Editing a nanobody against UPF0235 protein JSS10_06380

The target was UPF0235 protein JSS10_06380, from the PVC group.

Target sequence: MILTVKVVPRARKNEIAGYENGILKVRLKAVPEKGQANEELIDFLAEELELPKSSLTLVRGRTGRLKHVKIEGLDETQFLKRYV

Starting nanobody sequence: QVQLQESGGGLVQAGGSLRLSCAASERILRRYNMGWFRQGPGKEREFAAAISRRDGSTYYADSVKGRFTISRDNDKNTVYLQMNSLKPDDTAVYYCAAVRLLLTSRVGSPELYRYWGQGTQVTVSS

The two are predicted to dock like this:
């Protein structure tokens, strides 16, 4: 599946703030420069969702706060049932 | 299919203390965030406290902040609610609950919690 993520950078801690209208809101400590936020997002989501880091790929939004993360081996129905 | 089991409820005088326990499986505590809810007589179920699985961050309802402390002990597969300075308004059935993702903007929303215990009665006398 493709998970749509809205990133709020420069947060006090990494956390999932909400899930509304199919968008996962994530606060990250990382500053928004040179892919640091992107690497931290993937690491955080892998840990939080208990998924292999290799199953998560940033496919869109490398420079923006709205990001699209591909999740291998999971569909939207499974995601909603498992996490939401 | 009991996934969560509360214990430690009872009768206590106002100003007293009580510690609630919630026994959960190792699988639940490894994968789930934990919370406590309560339901007083004639009231809807309300949030009391939650603790994050990943980093141990804690969240409290304003009505219990500074008096209640949530904690977890993964070696004992147990979540605790330490309740101090108890008041008659704290009288309720207390429920342990589990949620997969702790959405910090909605931590107090009972509809997000997948697993629930049977509840333990706490009665605070004046």
């Amino acid at each position: 599946m493709i998970l749509t993520v809205k990133v709020v950078p420069r947060a006090r801690k990494n956390e999932i703030a909400g899930y509304e209208n199919g968008i996962l809101k994530v606060r990250l400590k990382a500053v928004p420069e040179k892919g640091q936020a992107n690497e931290e997002l993937i690491d955080f989501l892998a840990e939080e969702l208990e998924l292999p880091k290799s199953s998560l790929t940033l496919v869109r939004g490398r420079t923006g706060r709205l990001k699209h993360v591909k999740i291998e081996g999971l569909d939207e129905t499974q995601f909603l049932k498992r996490y939401v | 299919q009991v996934q969560l089991q509360e214990s430690g409820g009872g009768l206590v005088q106002a100003g007293g203390s009580l510690r609630l326990s919630c026994a959960a499986s190792e699988r639940i505590l490894r994968r789930y965030n934990m919370g406590w809810f309560r339901q007083g007589p004639g009231k809807e179920r309300e949030f009391a406290a939650a603790i994050s699985r990943r980093d141990g961050s804690t969240y409290y309802a304003d009505s219990v902040k500074g008096r209640f402390t949530i904690s977890r002990d993964n070696d004992k597969n147990t979540v605790y609610l330490q309740m101090n300075s108890l008041k008659p308004d704290d009288t309720a059935v207390y429920y342990c609950a589990a949620v997969r993702l702790l959405l910090t903007s909605r931590v107090g929303s009972p509809e997000l919690y997948r697993y629930w215990g049977q509840g333990t009665q706490v009665t605070v006398s004046s």

All structures were computed models, and the binding outcomes were predicted from them rather than measured.

Step 1 made R30->L in the binder's CDR1 and D55->S in CDR2 (numbering is sequential along each chain). Predicted affinity decreased. R30 had only grazed target E50, and D55 target K13, so the old contacts explained little. The variant could not be placed reliably, and the starting design remained the current lead.

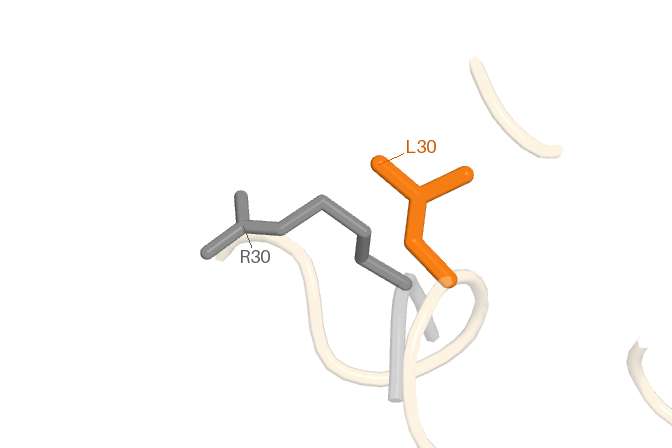
Binder R30->L, with no target residue near enough to draw; close-ups show old side chains in gray, new ones in orange and target residues in blue. Only one of the repeated predictions is pictured each time, with dashes for its possible hydrogen bonds; only those that persist from model to model count as bonds in the text.

Step 2 paired R53->K with S105->F, and predicted binding was much weaker. Binder R53 had made only marginal contact, but S105 in CDR3 had hydrogen-bonded to the backbone of target A17. A phenyl ring may have been too bulky so near that strand, although the new pose was too uncertain to tell. Neither edit was kept.

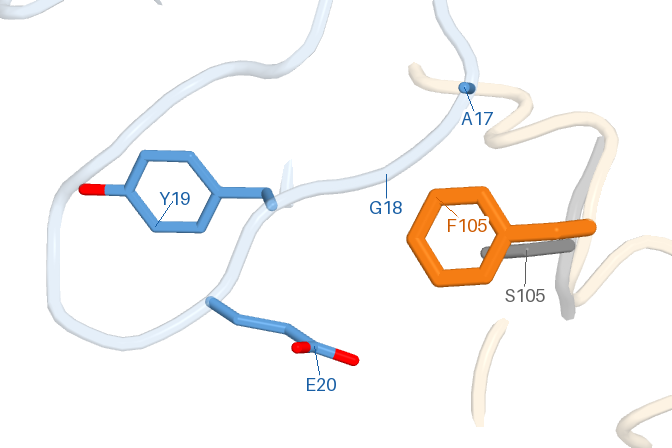
Binder S105->F, overlaid on the earlier pose, beside target A17, G18, Y19 and E20.

Step 3 tried R54->H and L103->Y. Predicted affinity fell sharply, and both were dropped. Binder R54 had formed a salt bridge with target E48, hydrogen-bonded to the N14 backbone and rested against F44 and E47. Binder L103 had lain against target G18. No dependable pose emerged, but histidine's shorter reach and weaker charge, or tyrosine's bulk, could have been responsible.

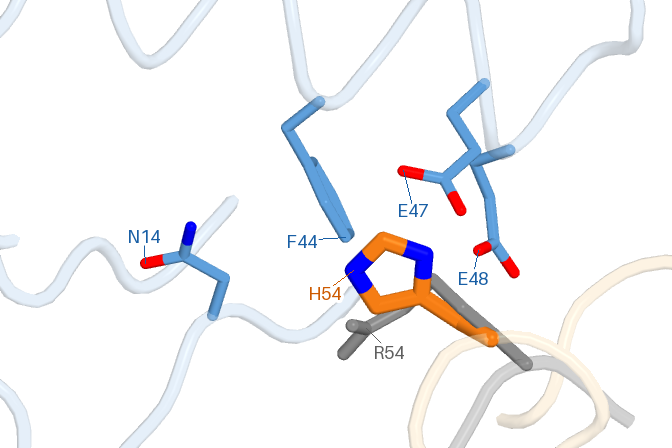
Binder R54->H with target N14, F44, E47 and E48.

Step 4 introduced R31->Y and R53->F, which greatly weakened predicted binding. Binder R31 had made a salt bridge with target E50, while R53 had skimmed E47, E48 and E50. Two aromatic rings probably suited this acidic patch poorly, though their placement was unresolved. The current lead stood.

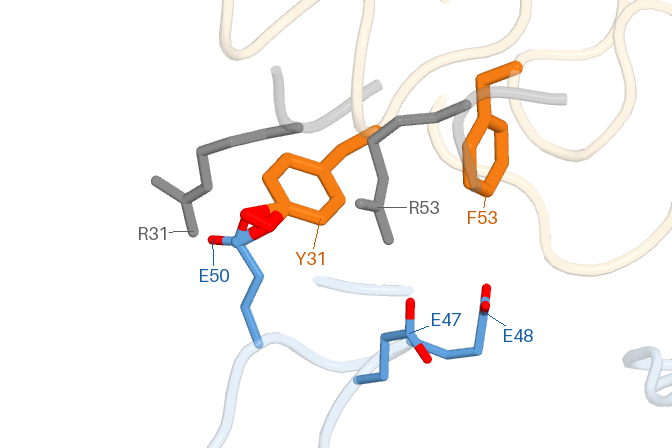
Binder R31->Y and R53->F near target E47, E48 and E50.

Step 5 combined R31->L with S52->N. Predicted affinity increased, and this became the current lead. Binder L31 still leaned on target E50, and N52 just reached target E48, where serine had had no steady contact. The salt bridges from binder R31 and R100 to E50 both disappeared, so they seemed dispensable. The contacts did not clearly explain the gain or assign it to either edit.

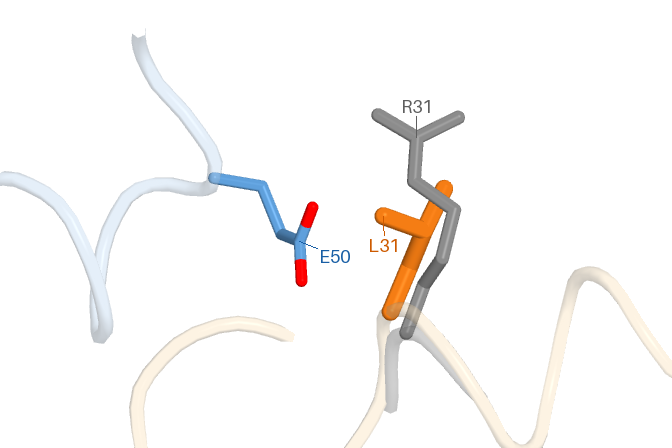
Binder R31->L next to target E50.

Step 6 made S57->T and L102->F, and predicted affinity decreased steeply. Binder S57 had hydrogen-bonded to target K13, and L102 had brushed target I16. Both replacements added bulk, but without a trustworthy pose the cause stayed unclear. The pair was discarded.

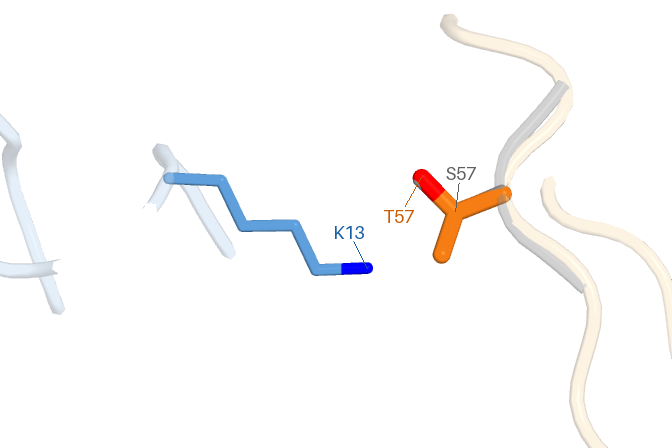
Binder S57->T, overlaid on the earlier pose, with target K13.

With N52->S and L101->F in step 7, predicted binding became far weaker, and the current lead was retained. Binder N52 had lightly touched target E48, while L101 had nestled against target L49 and Y83. The variant had no convincing placement. Phenylalanine may have fitted that hydrophobic site less well than leucine, though the return to serine could also have mattered.

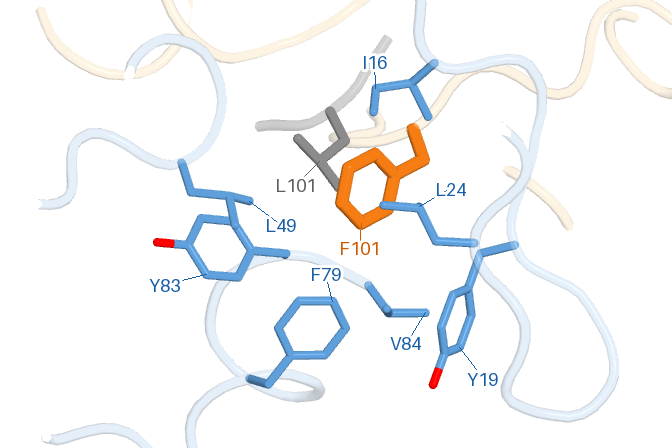
Binder L101->F among target I16, Y19, L24, L49, F79, Y83 and V84.

Step 8 repeated N52->S, now with R53->N. The result was a large decrease in predicted affinity. In the current lead, binder R53 hydrogen-bonded to the backbones of target E47 and E48 and formed a salt bridge with E50. Short, neutral asparagine probably could not do the same, but the pose was uncertain and the effect of N52->S was again inseparable. Both were set aside.

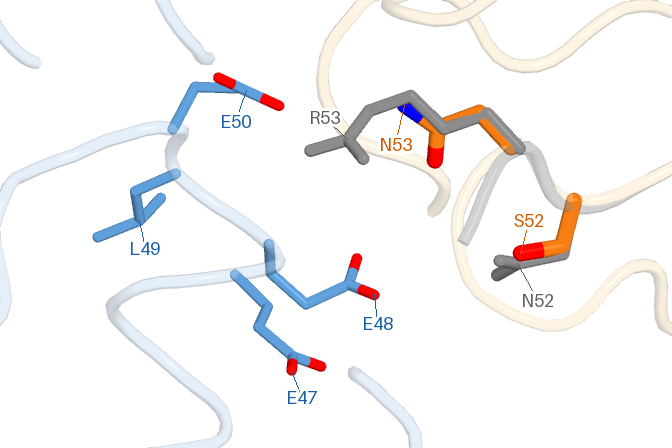
Binder R53->N and N52->S, overlaid on the earlier pose, with target E47, E48, L49 and E50.

Step 9 tested L101->F with L103->F. Predicted binding was much weaker, so neither was adopted. Binder L101 had contacted target L49 and Y83, and L103 target I16 and G18. The replacements stayed hydrophobic yet gave no reliable complex, suggesting that size and shape also mattered here.

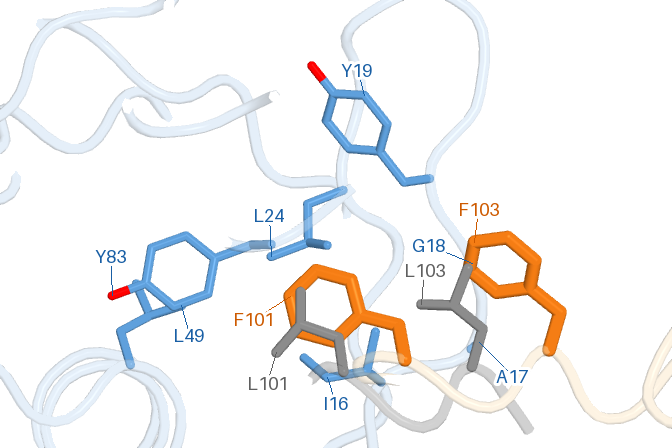
Binder L101->F and L103->F with target I16, G18, L49, Y83 and their neighbors.

Step 10 brought in R53->S and L101->R, and predicted affinity dropped heavily. Serine removed the binder charge that had paired with target E50, while arginine put a charge where leucine had met target L49 and Y83. Either could have explained why the model found no settled pose. The current lead was unchanged.

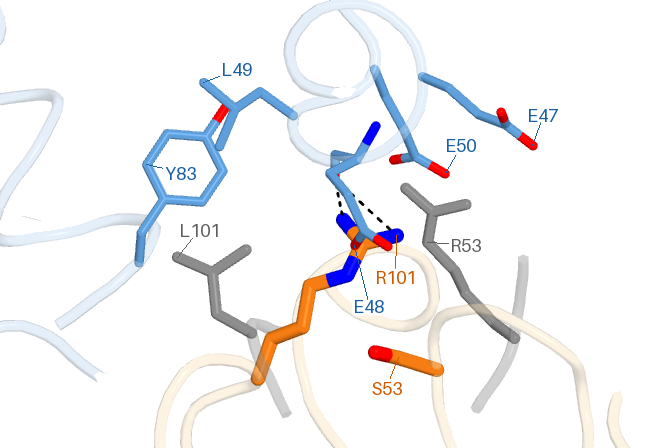
Binder L101->R and R53->S with target E47, E48, L49, E50 and Y83.

Step 11 made L103->I and T104->V. Predicted binding was much stronger, and both were carried forward. Binder I103 kept the packing against target I16 and G18, while V104 kept the contact with E15 and the backbone-to-backbone hydrogen bond with I16. Binder R106 gained a hydrogen bond to the backbone of target Y19. Isoleucine and valine are nonpolar and favor extended backbones, so together they may have seated CDR3 better along the target strand.

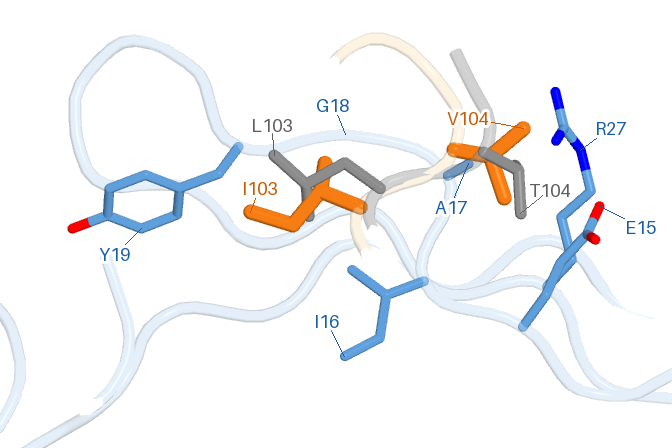
Binder L103->I and T104->V with target E15, I16, A17, G18, Y19 and R27.

Step 12 paired D55->S with I103->Y, which strongly decreased predicted affinity. Binder D55 had scarcely reached target N14, whereas I103 had sat against target I16 and G18. As in steps 3 and 9, a variant with a ring at 103 could not be placed with confidence. That hinted at limited room, though each had carried a second edit. Neither edit was retained.

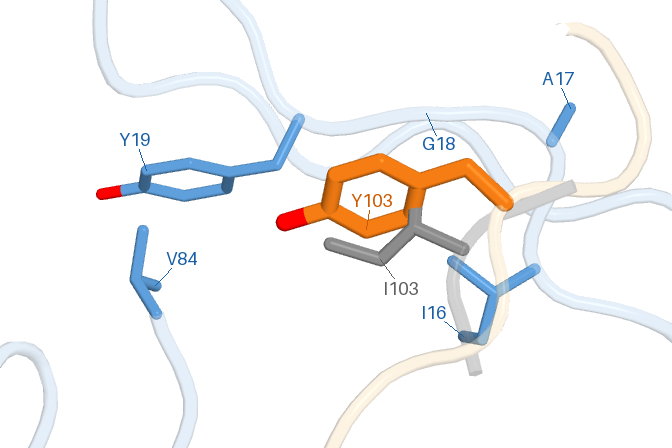
Binder I103->Y beside target I16, A17, G18, Y19 and V84.

Step 13 combined N52->H with D55->S. Predicted binding was stronger, giving a new current lead. Binder H52 hydrogen-bonded to target E48, which asparagine had only grazed, and S55 made no steady contact. Binder R54 gained a salt bridge with target E47 while losing its bond to the N14 backbone and its packing against F44 and E48. Binder R100 added a hydrogen bond to the target L49 backbone, and binder R106 settled against target Y19. Histidine's reach and the removal of a negative charge near an acidic helix may both have helped.

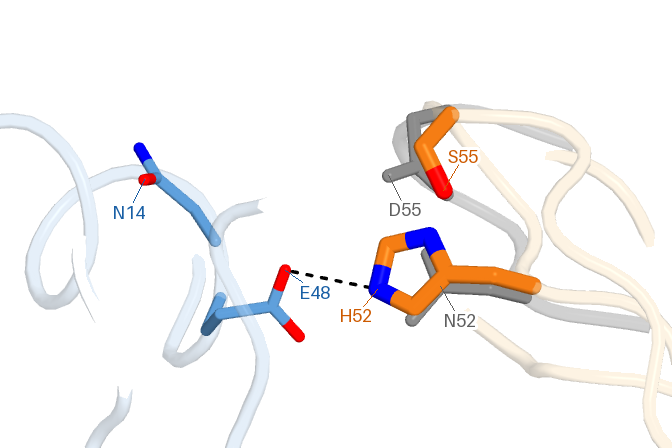
Binder N52->H and D55->S with target N14 and E48.

Step 14 tried H52->Y and V104->N, and predicted affinity fell a long way. Binder H52 had bonded to target E48, and V104 had packed against target E15 and A17 while pairing with the I16 backbone. Tyrosine may have been too long, or asparagine too polar and ill suited to a strand, but no firm pose was available to distinguish these. Both were dropped.

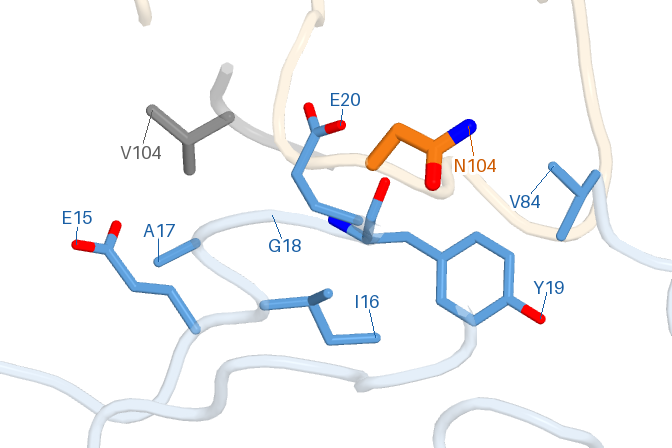
Binder V104->N, overlaid on the earlier pose, with target E15 through E20 and V84.

After R100->F and L101->F in step 15, predicted binding was far weaker, and the current lead stayed. Binder R100 had hydrogen-bonded to the backbones of target E48 and L49 and lain against Y83. Binder L101 had touched target I16, E48 and Y83. The new arrangement was uncertain, but a phenyl ring cannot donate arginine's hydrogen bonds, and a second may have crowded the site.

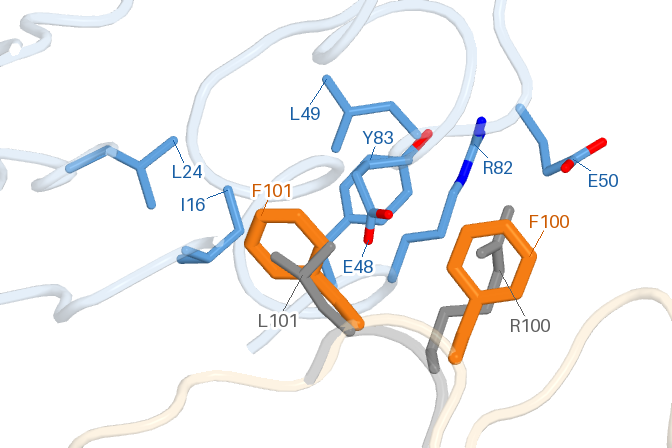
Binder R100->F and L101->F with target I16, L24, E48, L49, E50, R82 and Y83.

Step 16 made H52->S and V104->T. Predicted affinity decreased greatly, and neither was kept. Binder S52 lost the hydrogen bond to target E48. T104 retained its backbone pairing with target I16 and added a hydrogen bond there, but no longer packed against A17. Packing also vanished between binder I103 and target I16, and between binder R106 and target Y19. The added polar contact apparently did not repay these losses.

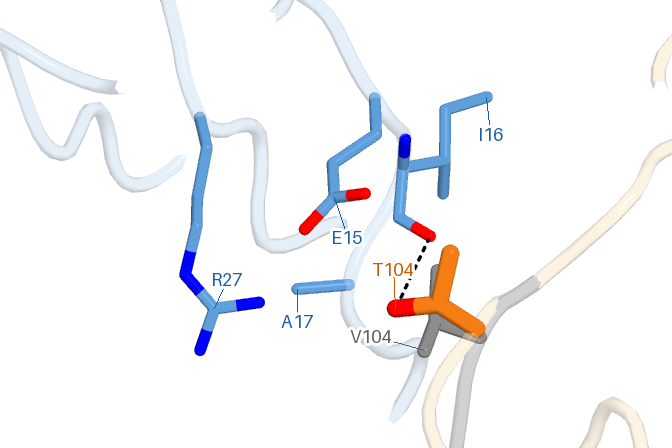
Binder V104->T with target E15, I16, A17 and R27.

Step 17 introduced Y59->D and R100->L, and predicted binding weakened sharply. Binder D59 lost tyrosine's hydrogen bond to target E15, a glutamate that may also have repelled it. L100 still met target Y83 but lacked arginine's bonds to the E48 and L49 backbones. Binder L101 gained packing against target L49, while R106 lost its packing against Y19. The missing hydrogen bonds were a plausible cause, and both edits were rejected.

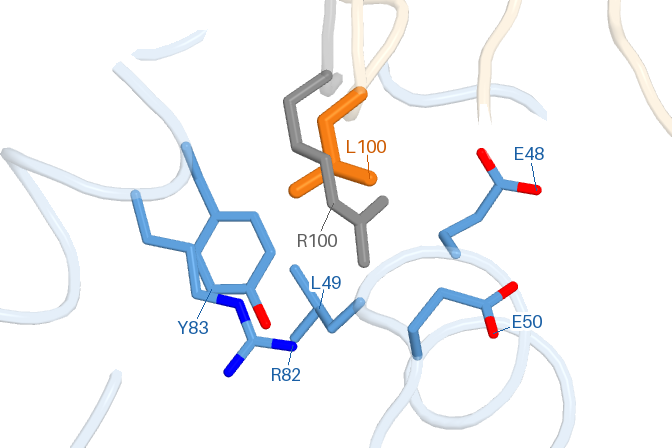
Binder R100->L with target E48, L49, E50, R82 and Y83.

The best design overall came from step 13. It differed from the start by R31->L, S52->H, D55->S, L103->I and T104->V, with much stronger predicted binding and a confidently modeled interface.

Final nanobody sequence: QVQLQESGGGLVQAGGSLRLSCAASERILRLYNMGWFRQGPGKEREFAAAIHRRSGSTYYADSVKGRFTISRDNDKNTVYLQMNSLKPDDTAVYYCAAVRLLIVSRVGSPELYRYWGQGTQVTVSS

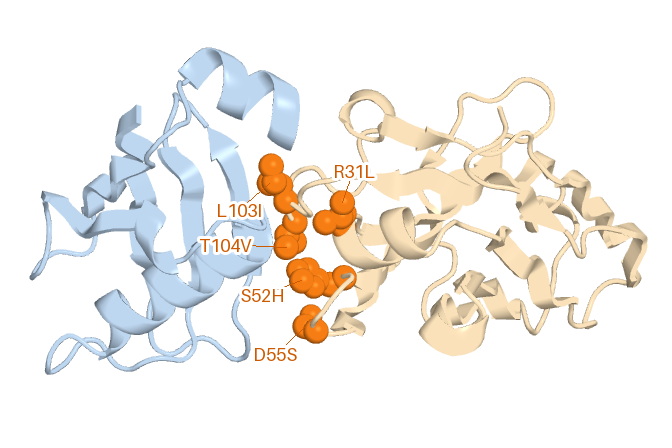
The whole final complex, with the target in pale blue, the binder in pale orange and side chains that differ from the start as orange spheres.

Along the target strand from E15 to Y19, the predictions favored a CDR3 that combined backbone pairing with compact side chains. Binder I103 and V104 supplied branched, nonpolar packing, small S105 bonded to target A17, and R106 engaged target Y19. Nearby, they favored aliphatic L101 on the binder against target I16 and Y83.

Around target E47, E48 and E50, the predictions favored hydrogen-bond donors and positive charges with enough reach: binder H52, R53, R54 and R100. Binder Y59 added a hydrogen bond to target E15. Not every salt bridge was needed, since leucine served at binder position 31.

The predictions disfavored variants with aromatic rings at binder 101, 103 or 105, a charge at 101, a polar side chain at 104, aspartate at 59, or replacements for the arginines at 53, 54 and 100. Because every step changed two residues, these single-position preferences remained inferences.